# Designing a nanobody against a mycobacterial HIT domain protein

An aspartate sits in a proline-rich loop of the target, a HIT domain-containing protein from Mycobacterium. Two prolines precede it, and a methionine, another proline and a phenylalanine follow, making it the lone charge in a largely nonpolar stretch. The binder is a nanobody of 126 residues.

Target sequence: MSESCVLCRTRDGGVPLPKVYKDDLVFAIDVPPDMPFYLGPVHFLVIPNKHVPSALYLTDDDAALAGRLFAVAAKLAREKGIANTGFRLVTNAGPDANQTVFHFHLHCIGGRKLRDEC

Starting nanobody: QVQLQESGGGLVQAGGSLRLSCAASGNIISRYPTGWYRQAPGKERELVASIYVRGSIGYADSVKGRFTISRDNAKNTVYLQMNSLKPEDTAVYYCAALDPKTGSLFDFLQGNVDYWGQGTQVTVSS

Here is the predicted structure of the unmutated complex.
């Protein structure tokens, strides 16, 4: 575990952000609506417990983890009422994608009409 | 110029209570995410309680159920009610705020914030 990684500290209860989901592979948090780069009205992150720097570092041995990330995103999307209206899943890898936190996280964004990508 | 000033620290017996106050110069408590960090000797500074502009609140697991953050926007003040204090809560407690125009959620959680108070010592004896 890296003590400098904010998402590892969030996993471990070391920061004041409630987890809205946790299991043996992943956890999830809501993005507070008053923070910059909030994309809501539904915006949450699904995050591996394992410190994986980005999608570039997932391997075939991570297949169960990768499946769990998407399954939990879908589960939470249903719970948050955006299953029928739709949602977008996004993960950023590297500087052209503006990655600033180097622990993989999967954004789930919905609850409104979303703009076209890129 | 925004300034933050903590008060209410002191020496208390284990199991006791203290209430910290953070008075802000300027009208920021209603507009900026605000939190309480603490730093124990030989440890890194940690964010233990946060209150966001729209009123959502978070606690680190180590203080959840014992500490309560609140604010009074009219007095431009944030509070930390600390109950059931343990020797492990001994630390300097800092009030801090992030300008949301320039910082991110992760900046706030990591302590990369715009404004810090000078700190107030809390000592919990057995």
């Amino acid at each position: 575990m890296s003590e400098s990684c904010v998402l590892c500290r969030t996993r471990d209860g070391g920061v004041p952000l409630p987890k809205v989901y946790k299991d043996d592979l992943v956890f999830a948090i809501d993005v507070p609506p008053d923070m910059p780069f909030y994309l809501g009205p539904v915006h949450f992150l699904v995050i591996p417990n394992k410190h994986v720097p980005s999608a570039l570092y997932l391997t075939d041995d991570d297949a169960a983890l990768a499946g769990r990330l998407f399954a939990v995103a879908a589960k939470l999307a249903r719970e948050k009422g955006i299953a029928n209206t739709g949602f977008r899943l996004v993960t950023n890898a590297g500087p052209d994608a503006n990655q600033t936190v180097f622990h993989f996280h999967l954004h789930c964004i919905g609850g409104r009409k979303l703009r076209d990508e890129c | 110029q925004v300034q933050l000033q903590e008060s209410g620290g002191g020496l208390v017996q284990a199991g006791g209570s203290l209430r910290l106050s953070c008075a802000a110069s300027g009208n920021i408590i209603s507009r900026y995410p605000t939190g309480w960090y603490r730093q124990a000797p030989g440890k890194e500074r940690e964010l233990v309680a946060s209150i966001y502009v729209r009123g959502s609140i978070g606690y680190a697991d180590s203080v959840k159920g014992r500490f309560t953050i609140s604010r009074d926007n009219a007095k431009n003040t944030v509070y930390l009610q600390m109950n059931s204090l343990k020797p492990e809560d001994t630390a300097v407690y800092y009030c801090a705020a992030l300008d949301p125009k320039t910082g991110s959620l992760f900046d706030f959680l990591q302590g990369n914030v715009d404004y810090w108070g000078q700190g107030t010592q809390v000592t919990v004896s057995s």

Residues are numbered sequentially along each chain, without an antibody numbering scheme. All structures and binding outcomes here are computer predictions, and none has been measured.

The aspartate is target D34. In the starting complex, binder Y52 in CDR2 lies against target P32, D34 and M35, and binder V53 hydrogen bonds to D34 through its backbone. In CDR3, binder L105 rests on target L17, P32 and M35, while binder F106, L109 and Q110 meet the helix at target V6. Binder L47, S50 and D61 reach the loop bearing target G13 and P16. Each candidate is made from the best design so far, called the baseline, and compared with it.

1. Replacing binder P100→F in CDR3 gives a candidate that is predicted to bind more weakly. The proline only grazes target D34 and P36, and with phenylalanine the model cannot place the nanobody reliably. Proline restricts the backbone, so it may help shape CDR3, or the larger ring may simply lack room. The baseline stays.

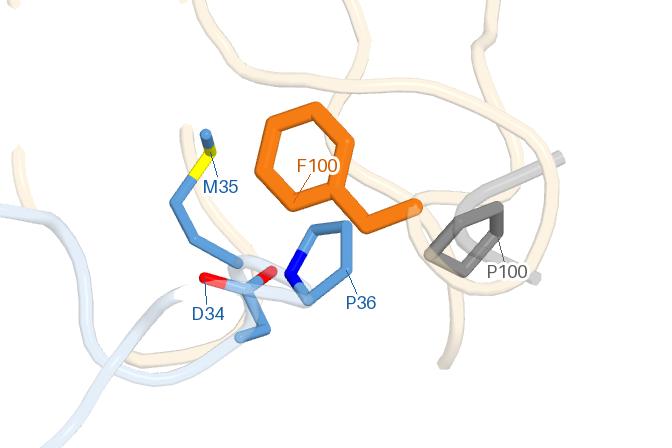
Binder P100→F near target D34, M35 and P36, with the old side chain in gray, the new one in orange and target residues in blue. Only one of the repeated predictions is pictured each time, with dashes for its possible hydrogen bonds; the text goes by what most predictions agree on, which may be fewer bonds.

2. The replacements V53→I in CDR2 and L98→I in CDR3 together leave predicted binding about the same. Binder I53 lies against target D34 and makes the same backbone hydrogen bond as valine, a bond that needs no particular side chain. Binder L98 only brushes target M35, and isoleucine has no lasting contact. Neither replacement is kept.

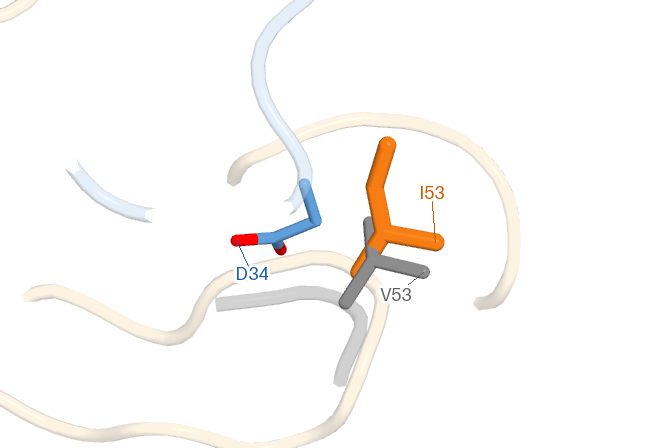
Binder V53→I beside target D34.

3. With S104→N in CDR3, the nanobody is more likely to bind, by the model. Serine hardly reaches target M35 and P36, whereas asparagine settles against target P36 and F37. The neighboring binder L105 also gains contact with F37. The longer side chain probably helps by covering more of these rings, since no new hydrogen bond appears. This candidate becomes the baseline.

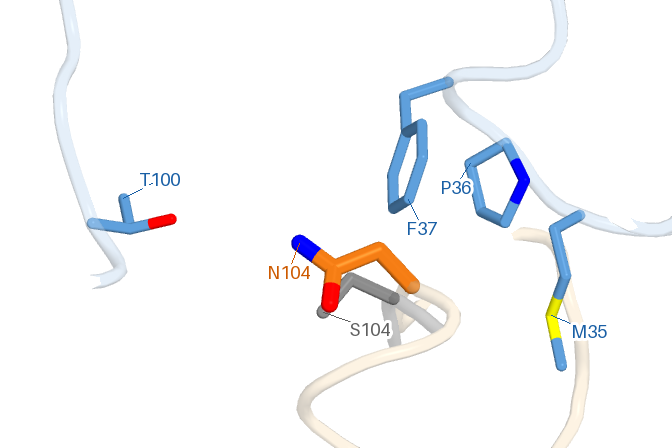
Binder S104→N with target M35, P36, F37 and T100.

4. The CDR2 replacement S56→T makes no appreciable difference to predicted binding. Neither serine nor threonine holds a contact with the target in this pose, so the added methyl group has nothing there to fit or obstruct. The baseline retains serine.

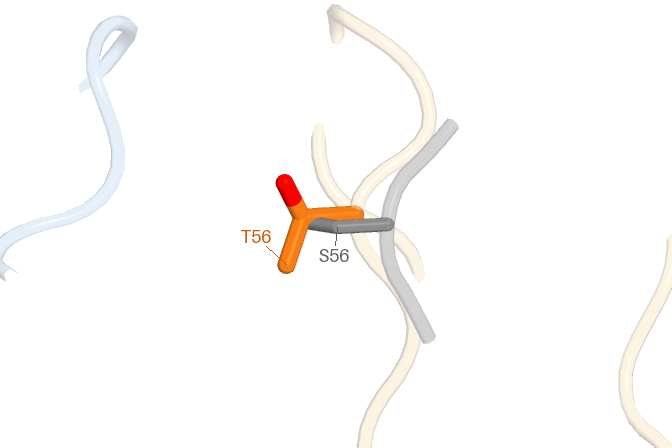
Binder S56→T, with no target residue close enough to be drawn.

5. Binder P100→F, now made in the baseline carrying N104, is a predicted loss. As before, light contact with target D34 and P36 gives way to a complex whose arrangement is uncertain. The nearby asparagine evidently does not make phenylalanine acceptable, and proline stays.

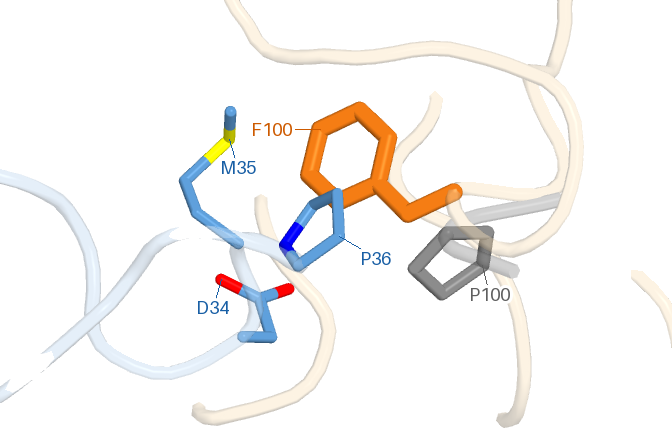
Binder P100→F, in the design carrying N104, near target D34, M35 and P36.

6. The candidate with L105→A in CDR3 is predicted to bind much more tightly. Leucine spans target L17, P32, M35 and F37, while alanine lies against target D34, and the nanobody shifts its pose. Binder P33 leaves target M35, and binder S50 loses its hydrogen bond and packing with target P16. In exchange, binder R54 and S56 hydrogen bond to D34 through their backbones, and the S56 hydroxyl bonds to it too.

Backbone NH groups and hydroxyls are good partners for a carboxylate. The likely explanation is that leucine, despite its well-matched hydrophobic contacts, keeps CDR2 from closing around the aspartate. A105 is carried forward in the new baseline.

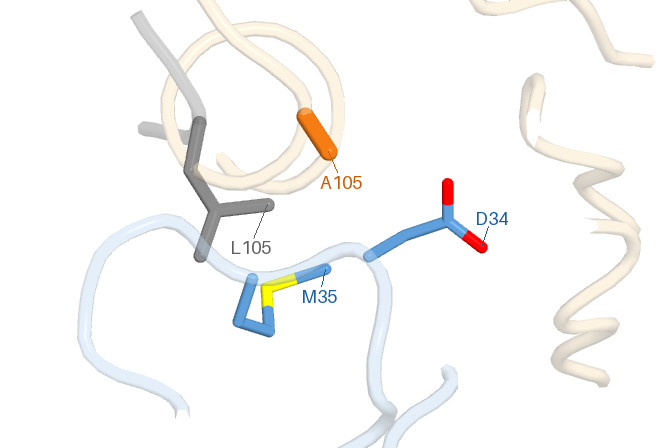
Binder L105→A with target D34 and M35, the old binder laid onto the new pose.

7. Replacing R54→F in CDR2 brings a large predicted loss. Arginine lies along target D34, bonds to it through the backbone, and also hydrogen bonds to the backbone of target P33. The phenylalanine candidate has no dependable pose. Its ring can neither donate a hydrogen bond nor complement the nearby negative charge, which may explain the result. Arginine is retained.

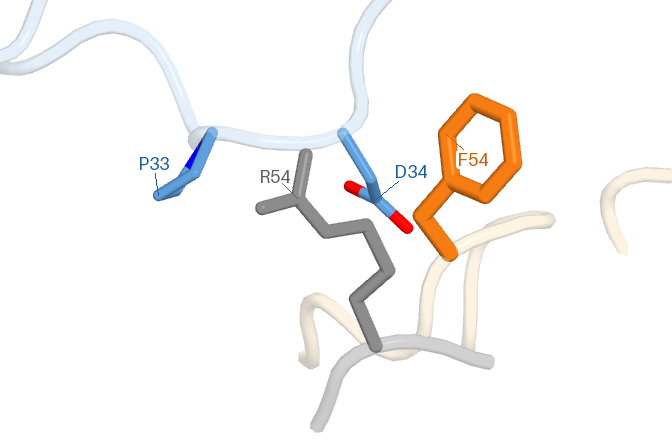
Binder R54→F beside target P33 and D34.

8. When Y52→F in CDR2 is combined with L109→E in CDR3, the nanobody is far less likely to bind, by the model. In the baseline, binder Y52 rests on target D34 and M35, and binder L109 covers target V15, P16 and L17. The candidate cannot be positioned with confidence. Putting a charge against that nonpolar patch is plausibly costly, but the missing tyrosine hydroxyl could also matter, and the effects cannot be separated. Both replacements are dropped.

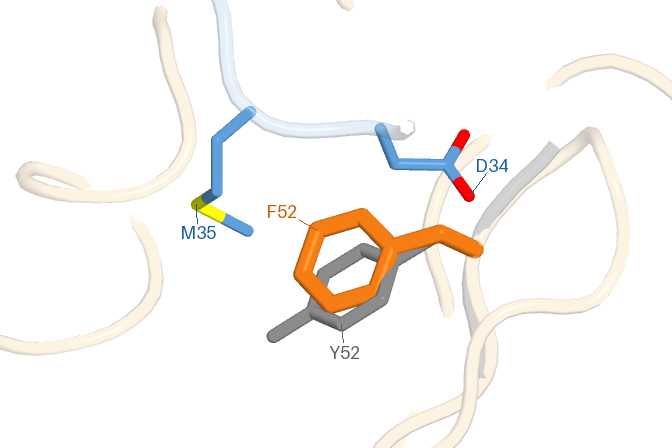
Binder Y52→F with target D34 and M35, the variant laid onto the earlier design's pose.

9. The pair V53→E in CDR2 and N112→R in CDR3 yields a predicted gain. Binder E53 keeps the backbone hydrogen bond to target D34, and position 112 has no steady contact as either asparagine or arginine. These contacts do not explain the improvement, and neither replacement can take the credit alone. Both enter the baseline.

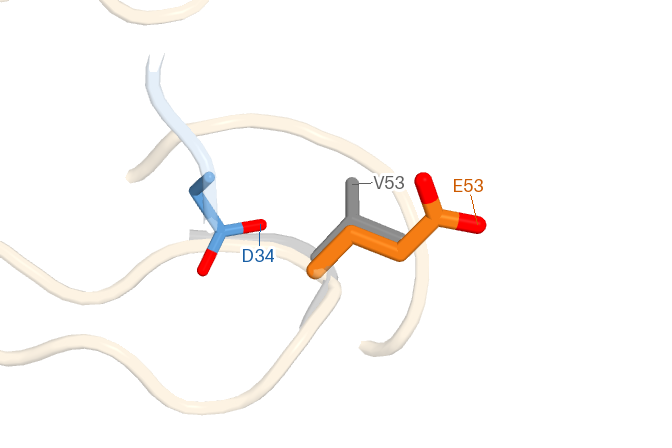
Binder V53→E beside target D34.

10. Making E53→I and S56→T together in CDR2 gives a candidate predicted to bind much more weakly. Binder I53 preserves the backbone bond to target D34. Binder T56 still bonds to D34 through its backbone and hydroxyl, and adds contact with target P32, but lacks serine's hydrogen bond to the D34 backbone.

Isoleucine and threonine were each tolerated here before the pose shifted. With position 56 now against the aspartate, a branched side chain may fit less well, although removing the glutamate could equally be responsible. The baseline is unchanged.

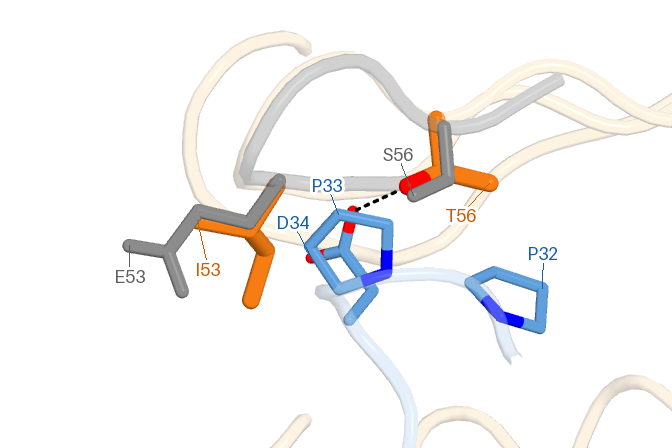
Binder S56→T and E53→I with target P32, P33 and D34.

11. With Y59→R in CDR2, the nanobody is less likely to bind, by the model. Tyrosine lightly touches target V15 and P16, and arginine grazes only P16. Nearby, binder D61 loses its backbone-to-backbone hydrogen bond with target G13. The aromatic ring may help seat this edge of the interface better than a flexible, charged side chain does. Tyrosine stays.

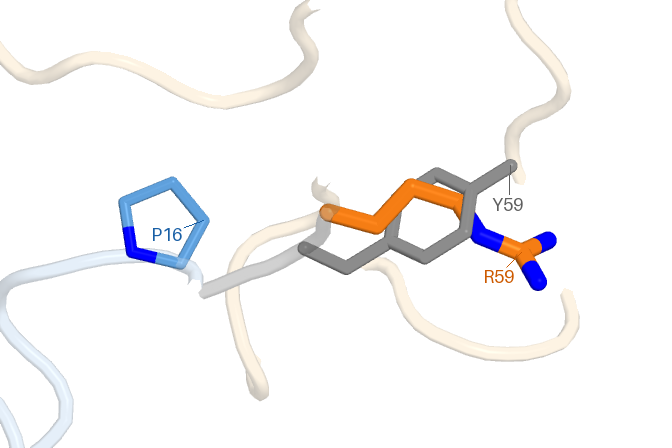
Binder Y59→R near target P16.

12. Predicted binding is essentially unchanged by I57→T in CDR2. Neither side chain makes a steady contact with the target. The adjacent binder S56 loses its hydrogen bond to the backbone of target D34, which suggests that this particular bond contributes little by itself. The baseline keeps isoleucine.

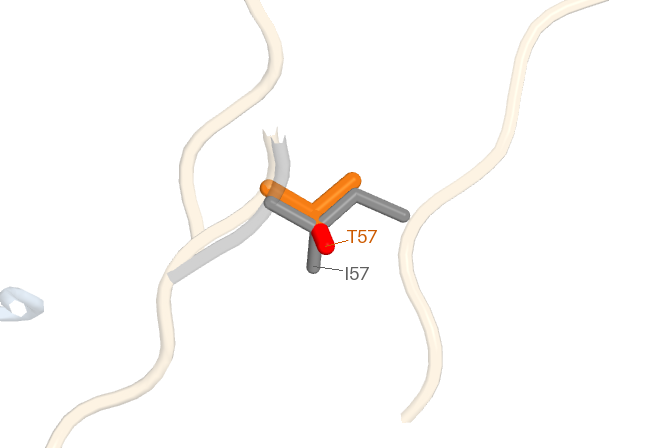
Binder I57→T, with no target residue close enough to be drawn.

13. The CDR3 replacement A105→L is a large predicted loss. Leucine returns to target L17, P32, M35 and F37, and the pose shifts again. Binder P33 regains target M35, binder Y52 meets target P32, and binder E53 lies against target D34. Binder S56, however, loses its hydrogen bonds to D34. This reversal supports the inference from candidate 6 that extra packing does not repay a poorer arrangement around the aspartate. Alanine remains.

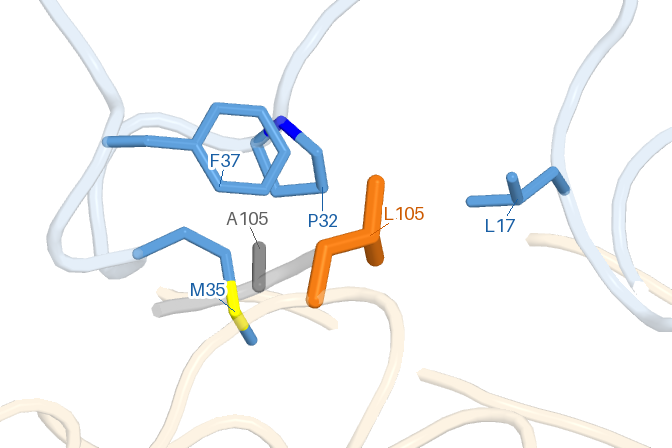
Binder A105→L with target L17, P32, M35 and F37, the old binder laid onto the new pose.

14. A candidate combining E53→Y in CDR2 with A105→R in CDR3 is predicted to bind far more weakly. In the baseline, binder E53 bonds to target D34 through its backbone and binder A105 sits against the same residue. With both enlarged, no reliable pose emerges. Arginine might seem a natural partner for aspartate, but its bulk may be unwelcome, as leucine's appears to be. The tyrosine could also be at fault, and neither is kept.

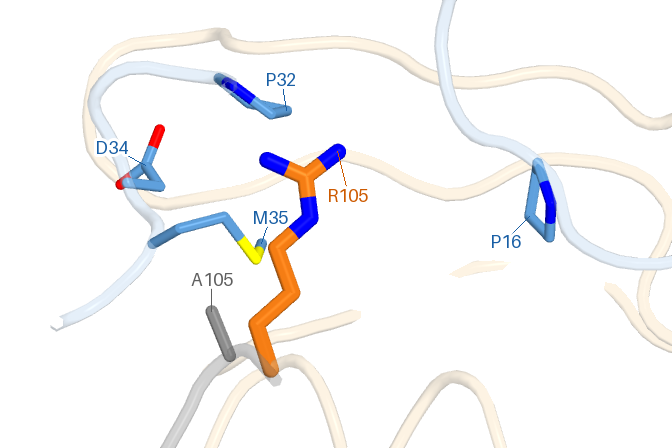
Binder A105→R with target P16, P32, D34 and M35, the variant laid onto the earlier design's pose.

15. Replacing binder P33→T in CDR1 along with E53→V in CDR2 makes the nanobody much less likely to bind, by the model. Binder position 33 has no steady target contact before or after. Binder V53 only skims target D34, without the backbone bond that E53 makes, and binder S56 loses its bond to the D34 backbone. Every candidate that removes E53 fares much worse, which hints that the glutamate matters, but each carries a second replacement. Here, losing proline could also alter the shape of CDR1. The baseline stands.

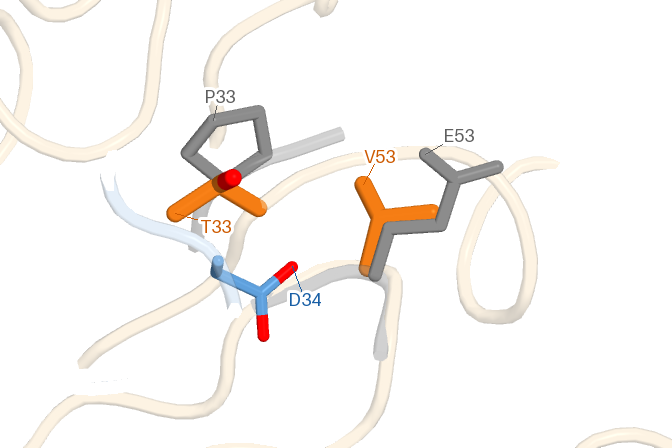
Binder E53→V and P33→T, with target D34.

The best design overall is candidate 9, which carries V53→E, S104→N, L105→A and N112→R. It is predicted to bind much more tightly than the starting nanobody, and its modelled interface is a confident one.

Final nanobody: QVQLQESGGGLVQAGGSLRLSCAASGNIISRYPTGWYRQAPGKERELVASIYERGSIGYADSVKGRFTISRDNAKNTVYLQMNSLKPEDTAVYYCAALDPKTGNAFDFLQGRVDYWGQGTQVTVSS

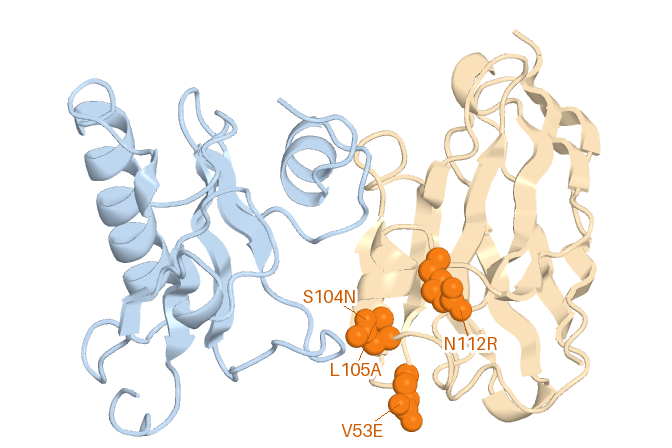
The whole final complex, with the target in pale blue, the binder in pale orange and the side chains that differ from the start as orange spheres.

The predictions favor a binder that surrounds target D34 with hydrogen bond donors, supplied by the backbone at binder positions 53, 54 and 56 and by the S56 hydroxyl. They favor a small side chain at binder 105, arginine over phenylalanine at 54, and asparagine over serine at 104, against target P36. E53 and R112 are supported as a pair, with their separate contributions unresolved.

Around this polar center, the modelled interface pairs nonpolar surfaces. Binder Y52 meets target M35, binder F106 covers target V6, M35, P36, F37 and V101, and binder L47 and L109 share the patch around target P16. At the edge, binder D61 bonds to the backbone of target G13 and forms a salt bridge with target K19, though neither it, L47 nor F106 is itself varied.

The predictions argue against leucine at binder 105, phenylalanine at 54 or 100, and arginine at 59. A charge at binder 109 and branching at 56 also call for caution, although the evidence against them comes only from paired replacements. Above all, the model favors leaving CDR2 room to close around the aspartate, even at the cost of some hydrophobic contact.